The target is a pyridoxamine 5'-phosphate oxidase family protein from Eubacteriales, possibly a single domain of it, and the starting design is a 67-residue minibinder.

Target sequence: MRRKDREITDKNEIMDIIDRSKVIRIAFTGEEYPYVLPFNFGYEEKDGRMYFYIHTATEGKKNRLLDENNKVAFELDNCRDYVEGSITSLYESVAGCGVMTEIADMSEKLSALGLILKQYGEKTYKPDSSCASRTRVYRLEAKEVSGKANRGK

Starting design: GEEEDRRIAWFIPFLYPSLLLSGDDEEDFQAFYRLLLENREHFPEEEYDELMRDFLEDLRRWRERNQ

Here is the predicted structure of the unmutated complex.
């Protein structure tokens, strides 16, 4: 069967797009309407699964929504150029869905914070348990992941 | 001690850009405000004053847009 134009299913290509992304957008199940927020993130592939990591303040609406329903959708994208006089834009994106859980184990929490820092090129700072206790950290285990791109050639 | 102060004073500014990016309610901002107040002692005075000033300006702007 013919594939849709510019669909990306190769895991390495998907990870390349994620490596170039700085923001993950996560859609939570809201009380009445979906609730969508952007986050700084880290990620890793482990044993064939994709995991994303975010950190939050200690309290907030997003934290309460996750307590009620931890199934989420997510999207990352790089919209590079709009072509003047054309309905086509150059872009790359990754989208999917998964389950978010708060990381309680301090060792796992420190590892996740390290991955978030790595996404932004920070490799010299290393948070310890006292730093990590000042923020909440969540793991998003991706259940479905797909990519799409228009790179112009 | 001084080593602990340095670690905390480096970490809290790391949290701040994430708050600005994902902050969408008053509770988010109040949680960060409390974090700044509770950790004042770990910062050099000038760095703390600048961070607090920047945060309060961002909070003011957010409140204006969300009235």
């Amino acid at each position: 069967m013919r594939r849709k134009d510019r669909e990306i299913t190769d895991k390495n290509e998907i990870m390349d797009i994620i490596d170039r992304s700085k923001v993950i957008r996560i859609a939570f199940t809201g009380e009445e309407y979906p609730y969508v927020l952007p986050f700084n993130f880290g990620y890793e592939e482990k044993d064939g699964r994709m995991y994303f990591y975010i950190h939050t303040a200690t309290e907030g609406k997003k934290n309460r929504l996750l307590d009620e329903n931890n199934k989420v959708a997510f999207e990352l994208d790089n919209c590079r150029d709009y072509v003047e006089g054309s309905i086509t834009s150059l872009y790359e994106s990754v989208a999917g869905c998964g389950v978010m859980t708060e990381i309680a184990d301090m060792s796992e929490k420190l590892s996740a914070l390290g991955l978030i820092l790595k996404q932004y090129g920070e490799k010299t700072y290393k948070p310890d348990s006292s730093c990590a206790s000042r923020t909440r950290v969540y793991r998003l285990e991706a259940k479905e992941v797909s990519g799409k791109a228009n790179r112009g050639k | 001690g001084e080593e602990e102060d340095r670690r905390i004073a480096w970490f809290i500014p790391f949290l701040y850009p994430s708050l600005l990016l994902s902050g969408d309610d008053e509770e988010d901002f109040q949680a960060f405000y409390r974090l700044l107040l509770e950790n004042r002692e770990h910062f050099p005075e000038e760095e703390y004053d600048e961070l607090m000033r920047d945060f309060l300006e961002d909070l003011r702007r957010w409140r204006e847009r969300n009235q």

Nothing here is measured in the lab: the structures and the effect of every mutation are computed predictions.

The binder meets the target with two helices and the loop between them. Along helix 1, its Arg7, Trp10 and Phe11 lie against the target's Tyr125, while Leu15 and Ser18 reach the target's His55, and Leu21 and Ser22 rest on the strand carrying Phe39. The binder's loop touches the target's Tyr35, Leu37 and Lys61. Helix 2 makes salt bridges with the target's Glu59, Lys62 and Arg64, and both helices contact its Arg134.

Each design is compared with the template, meaning the best design so far, which is initially the starting one.

## L21Q

L21Q comes out behind in the prediction. The binder's Leu21, late in helix 1, sits against the target's Val23, Pro38 and Phe39, and with glutamine the binder cannot be placed reliably. A polar amide is probably a poor substitute for leucine on this hydrophobic patch.

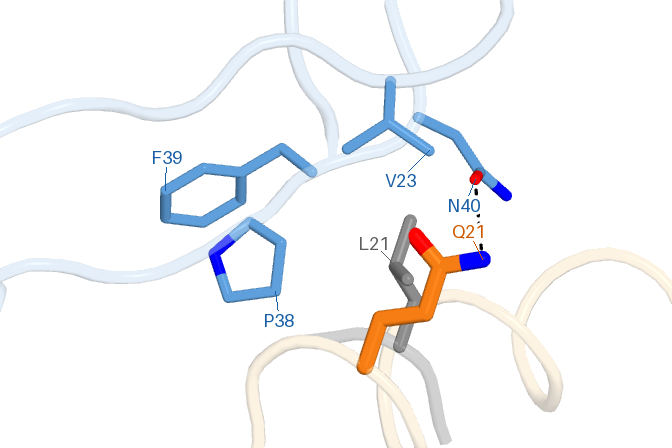
L21Q beside the target's Val23, Pro38, Phe39 and Asn40, with the old side chain in gray, the new one in orange and target residues in blue. Dashes in these pictures mark polar contacts in a single prediction; the text goes by what most predictions agree on, which may be fewer bonds.

## D28N

The prediction puts D28N behind the template. Asp28, in binder helix 2, forms a salt bridge with the target's Lys62. Asparagine has nearly the same shape without the charge, and its binding mode is uncertain, which suggests that the ion pair helps position the binder.

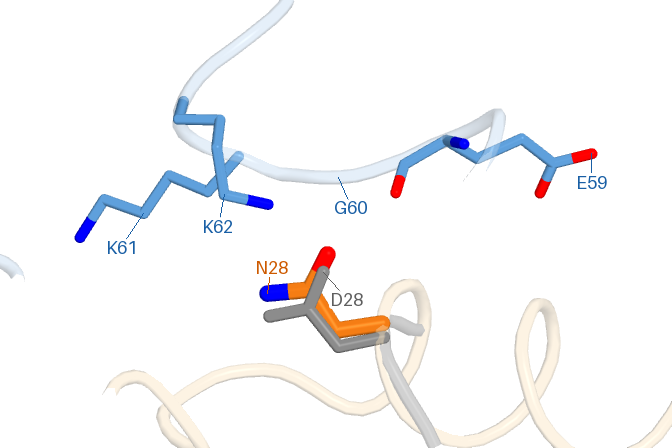
D28N near target residues Glu59 through Lys62.

## F11V

F11V falls behind in the prediction. The ring of the binder's Phe11 extends from helix 1 among the target's Tyr125, Pro127, Cys131 and Thr135. No dependable placement emerges with valine, which is hydrophobic but likely too short to fill that space.

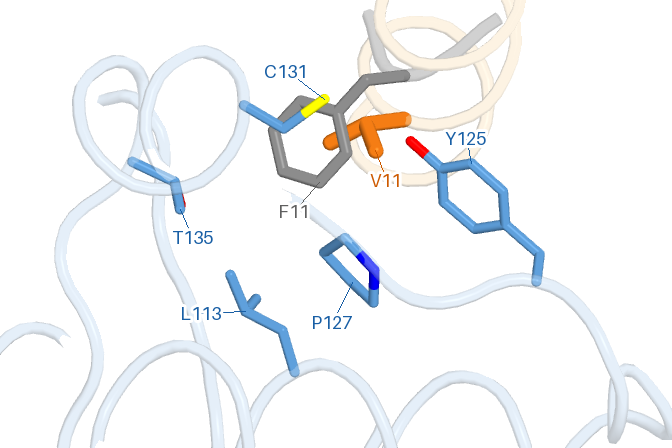
F11V among the target's Leu113, Tyr125, Pro127, Cys131 and Thr135.

## I12R

With I12R, the design is predicted to trail the template. Ile12 of binder helix 1 leans on the target's Arg134, and the mutant's position on the target is left in doubt. The mutation plausibly trades nonpolar contact for repulsion between two arginines.

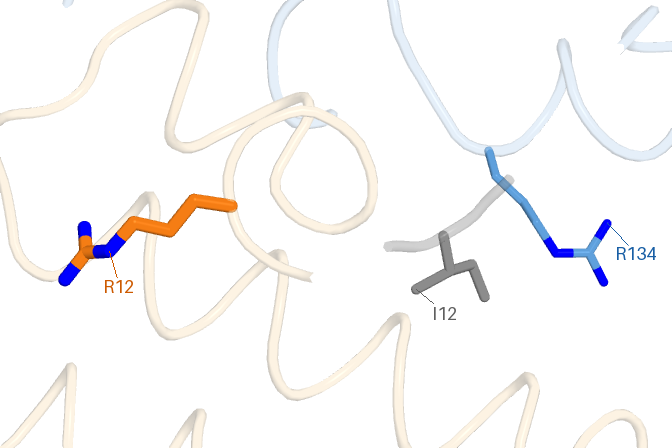
I12R, laid onto the earlier design's pose, next to the target's Arg134.

## D28E

D28E comes out far ahead in the prediction. Like the aspartate before it, the binder's Glu28 pairs with the target's Lys62, and it also touches Ala57. The extra methylene may let the carboxylate reach the lysine more comfortably while adding some packing. Elsewhere, the binder's Ser18 no longer packs against the target's His55. This design becomes the template.

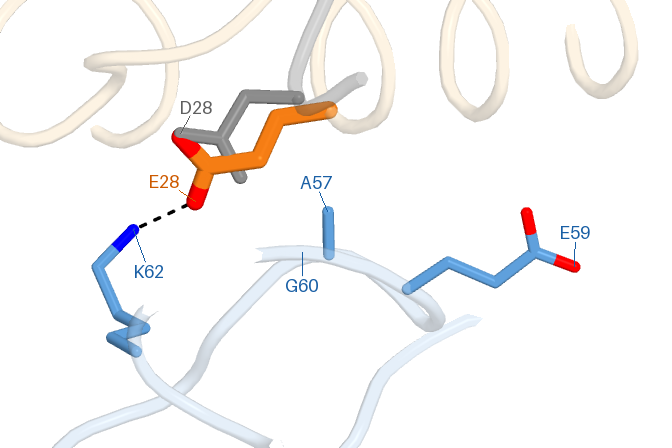
D28E with the target's Ala57, Glu59, Gly60 and Lys62.

## L15S

L15S lands far behind in the prediction. Leu15, in the middle of binder helix 1, is seated against the target's His55 and Thr135, whereas the serine design has no trustworthy docked position. A small polar side chain probably leaves a gap at the center of the interface.

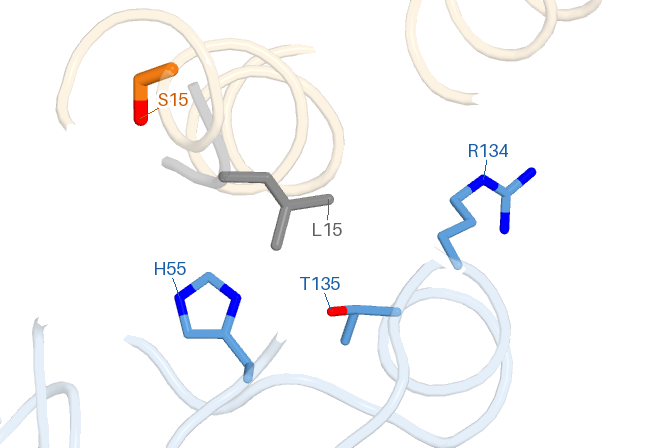
L15S, overlaid on the earlier design's pose, near the target's His55, Arg134 and Thr135.

## R7D

The prediction ranks R7D behind the template. Early in helix 1, the binder's Arg7 makes hydrogen bonds to the target's Tyr125 and Lys126, both involving backbone atoms, and lies against Asp128. Aspartate touches Tyr125 but loses those bonds and brings a negative charge close to Asp128. Both changes could contribute.

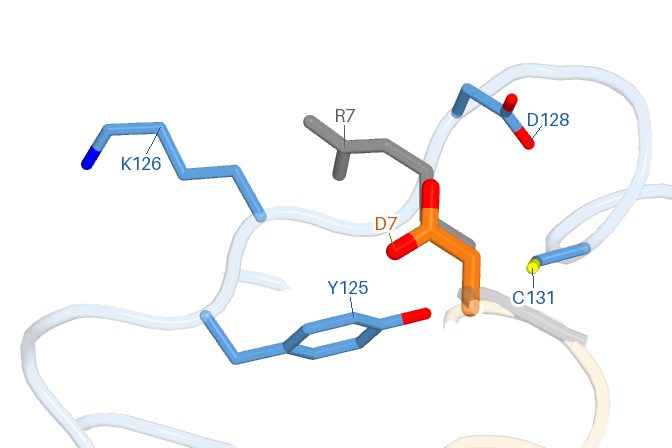
R7D beside the target's Tyr125, Lys126, Asp128 and Cys131.

## L35M

L35M comes out about level with the template, which keeps its leucine. In binder helix 2, Leu35 and Met35 both rest against the target's Arg134. Either nonpolar side chain seems able to cover this part of the arginine.

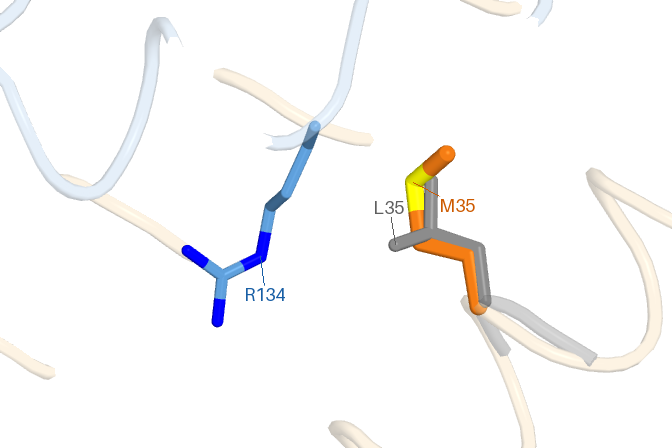
L35M against the target's Arg134.

## E4R

E4R is behind in the prediction. Glu4, near the start of binder helix 1, only grazes the target's Ser130, while arginine forms a hydrogen bond with it. The contacts do not explain the setback, but they show that an added hydrogen bond need not improve a design.

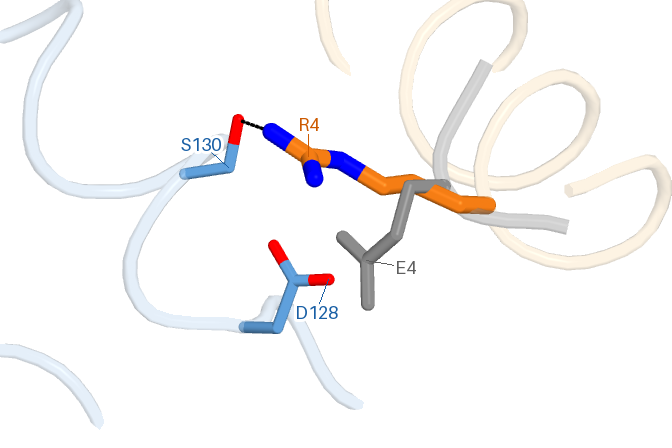
E4R near the target's Asp128 and Ser130.

## P13Q

P13Q moves ahead in the prediction. Neither proline nor glutamine at this position in binder helix 1 makes lasting contact with the target. Elsewhere, the binder's Asp25 gains packing against the target's Lys61, and its Leu15 loses contact with His55.

The benefit is presumably indirect. Proline cannot donate a backbone hydrogen bond, so replacing it may steady a helix that carries much of the interface. The template now contains D28E + P13Q.

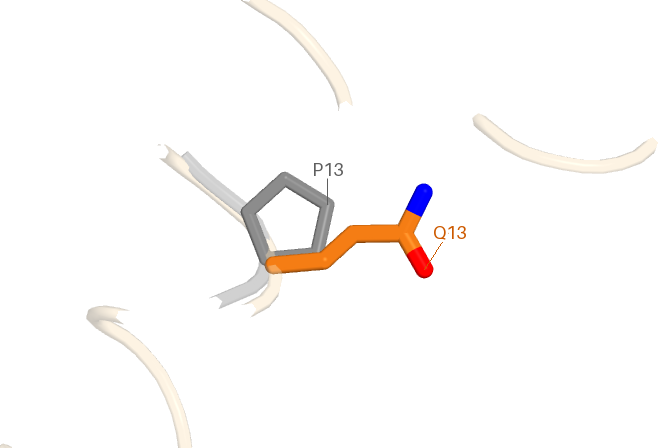
P13Q, with no target residue close enough to be drawn.

## F11M

In the prediction, F11M drops behind the new template. The binder's Phe11 contacts the target's Leu113, Tyr125, Pro127, Cys131 and Thr135, of which methionine keeps only Pro127 and Cys131. The binder's Leu15 and Ser18 regain packing against the target's His55, apparently without making up the loss. Together with the valine result, this suggests that the site needs a broad ring as well as hydrophobicity.

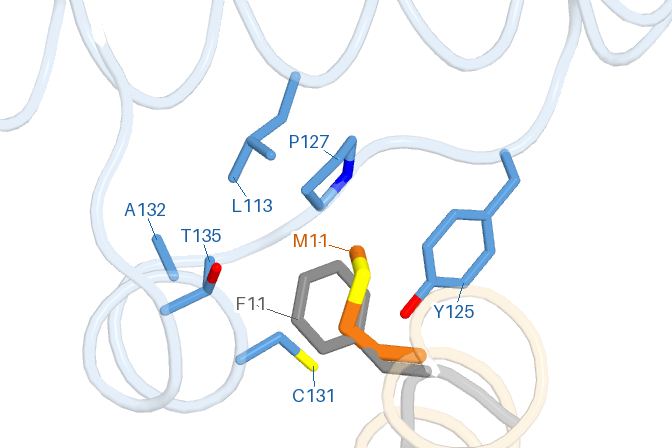
F11M among the target's Leu113, Tyr125, Pro127, Cys131, Ala132 and Thr135.

## E28D

E28D, which restores the original aspartate, comes out behind in the prediction. The salt bridge to the target's Lys62 survives, but the contact with Ala57 goes. So do the binder's backbone hydrogen bond from Ser22 to Lys62 and the packing of its Asp25 and Glu27 against the target's Lys61 and Glu59, respectively. Glutamate's length appears to help this whole region settle, beyond supplying a charge.

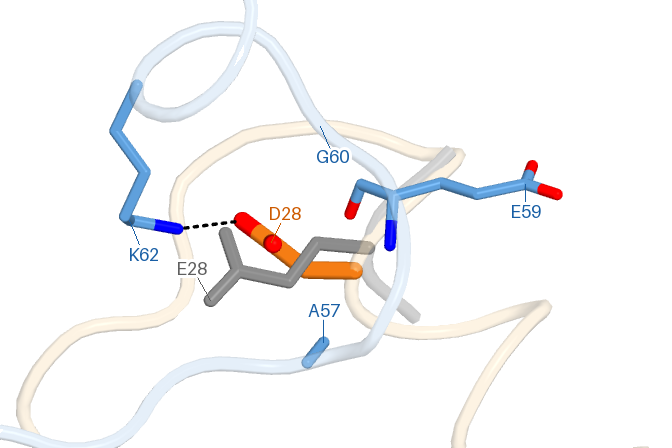
E28D with the target's Ala57, Glu59, Gly60 and Lys62.

## E27P

E27P makes little difference to the prediction and is not kept. Glu27, at the beginning of binder helix 2, forms a salt bridge with the target's Arg64 and lies against Gly60 and the like-charged Glu59. Proline merely brushes Glu59 and Gly60. Losing an attraction and a repulsion together may roughly cancel, and proline is generally easier to accommodate in the first turn of a helix than farther along.

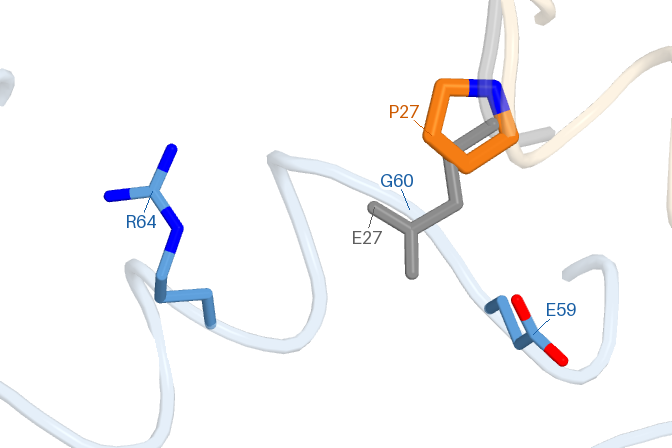
E27P near the target's Glu59, Gly60 and Arg64.

## L21V

The prediction places L21V behind the template. Here the binder's Leu21 contacts the target's Pro38, Phe39 and Asn40, and the shorter valine no longer reaches Asn40. Since glutamine also trails, the position seems to need both leucine's reach and its nonpolar character.

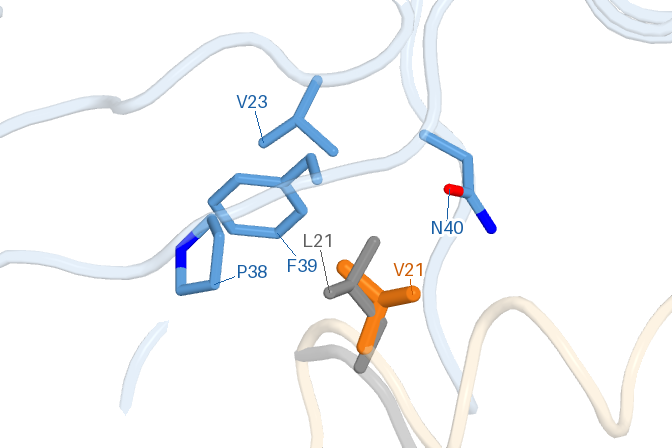
L21V beside the target's Val23, Pro38, Phe39 and Asn40.

## R7F

R7F comes out far behind in the prediction. In this template, the binder's Arg7 has a salt bridge with the target's Asp128 as well as its hydrogen bonds to Tyr125 and Lys126. Phenylalanine gives these up for packing against Tyr125, Lys126, Pro127 and Cys131, while the binder's Phe11 loses touch with Tyr125.

The new ring may disturb Phe11's fit. Because aspartate and phenylalanine both lose the polar interactions, arginine's charge and hydrogen bonding are likely what suit this target loop.

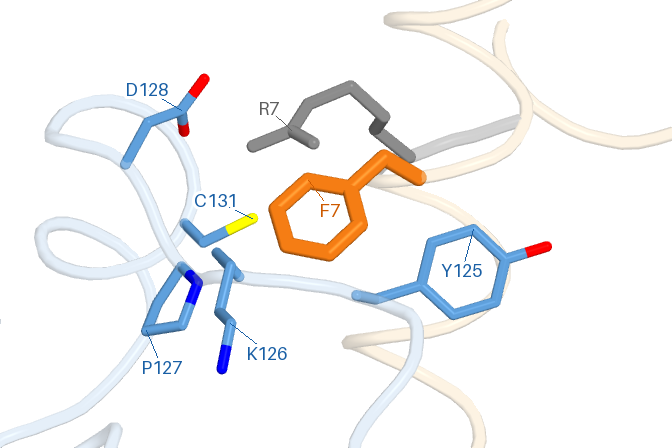
R7F with target residues Tyr125 through Asp128 and Cys131.

## N39D

N39D pulls ahead in the prediction. Asn39, in binder helix 2, hydrogen-bonds to the target's Arg134, and aspartate turns that contact into a salt bridge. The two side chains have almost the same shape, so charge pairing is the likely source of the gain. The binder's Asp25 stops packing against the target's Lys61. The template becomes D28E + P13Q + N39D.

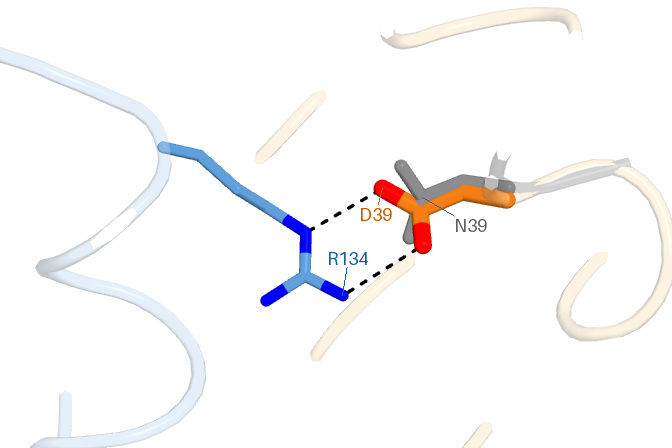
N39D next to the target's Arg134.

## F11M with Asp39 present

On this template, F11M is predicted to finish behind. Methionine touches only the target's Cys131 and Arg134, giving up phenylalanine's contacts with Leu113, Tyr125, Pro127 and Thr135. The binder's Ser18 and Asp25 gain packing against the target's His55 and Lys61, respectively. Methionine's contacts differ between the two templates, consistent with a flexible chain that fits less snugly than the ring.

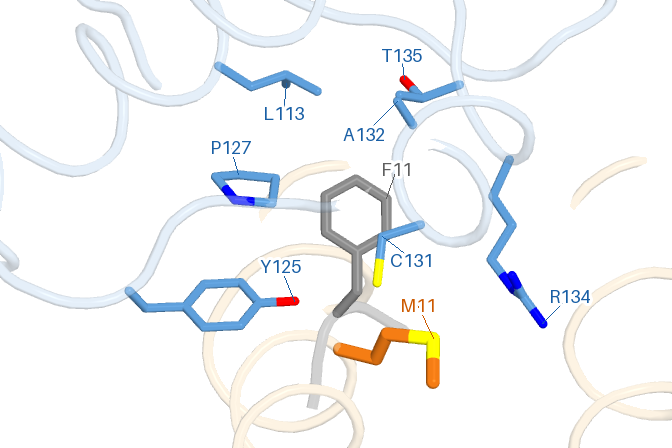
F11M among the target's Leu113, Tyr125, Pro127, Cys131, Ala132, Arg134 and Thr135.

## E27Q

The prediction finds E27Q roughly even with the template, so Glu27 stays. Glutamine replaces the salt bridge to the target's Arg64 with a hydrogen bond, sheds the packing against Glu59 and Gly60, and removes the like-charge pairing with Glu59. The binder's Asp25 again packs against the target's Lys61. As with proline, the negative charge appears dispensable.

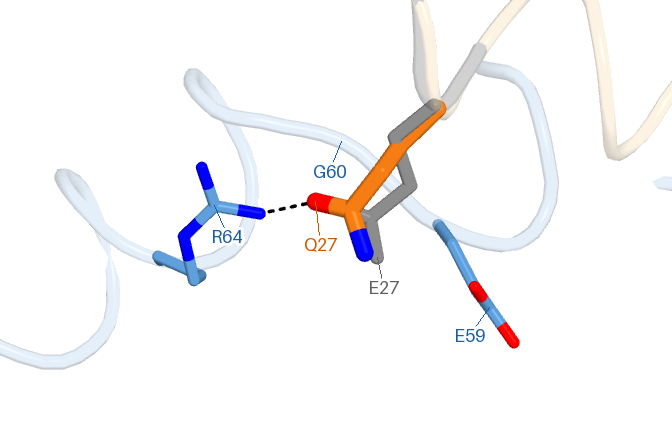
E27Q near the target's Glu59, Gly60 and Arg64.

## E27D

E27D comes out neither clearly ahead nor behind in the prediction, and the template is unchanged. Aspartate keeps both the salt bridge with the target's Arg64 and the close approach to Glu59, but loses Gly60. The binder's Asp25 gains packing against the target's Lys61 and its own salt bridge to Arg64. With proline, glutamine and aspartate all tolerated, position 27 seems to contribute little on balance.

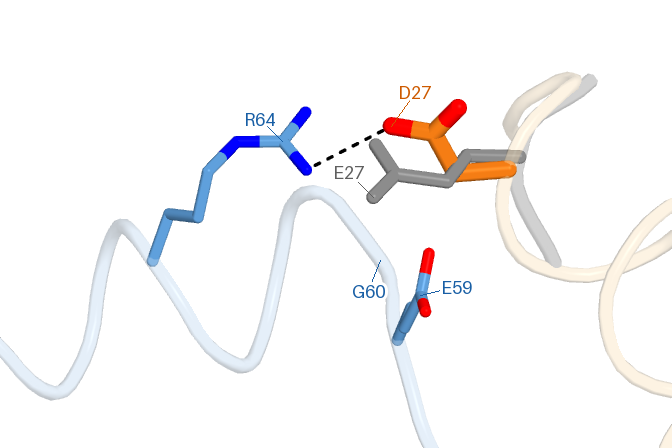
E27D beside the target's Glu59, Gly60 and Arg64.

## The best design

The best design carries P13Q + D28E + N39D. It comes out far ahead of the starting design in the prediction, and its interface is modelled with confidence.

Final sequence: GEEEDRRIAWFIQFLYPSLLLSGDDEEEFQAFYRLLLEDREHFPEEEYDELMRDFLEDLRRWRERNQ

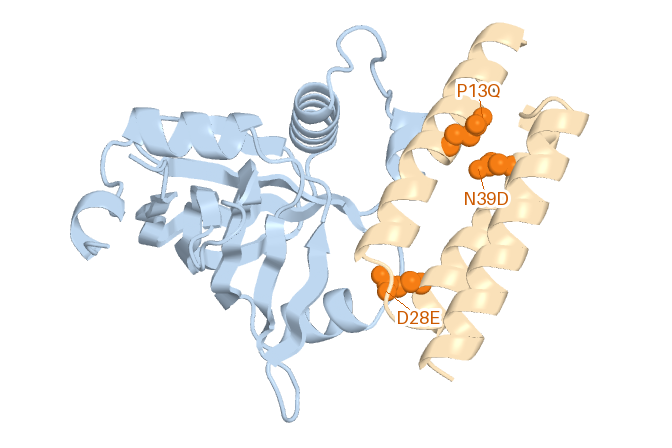
The whole final complex, with the target in pale blue, the binder in pale orange and the side chains that differ from the start as orange spheres.

## What this target wants

The predictions favor a well-filled hydrophobic face on binder helix 1. That means an aromatic ring at position 11 for the target site around Tyr125, Pro127 and Cys131, leucine at 15 against Thr135, and leucine at 21 against Pro38 and Phe39. Smaller or more polar replacements at these positions fare worse, as does methionine at 11. Helix 1 also does better with glutamine than proline at 13, although that residue makes no steady contact.

Around this face, the predictions favor matched charges: the binder's Arg7 for the target's Asp128 loop, Glu28 for Lys62, and Asp39 for Arg134. Length matters along with charge at 28, where glutamate outperforms aspartate. Position 27 accepts varied side chains, and 35 takes leucine or methionine. The predictions argue against a positive charge at 12 beside the target's Arg134, an acidic or aromatic residue at 7, and arginine at 4.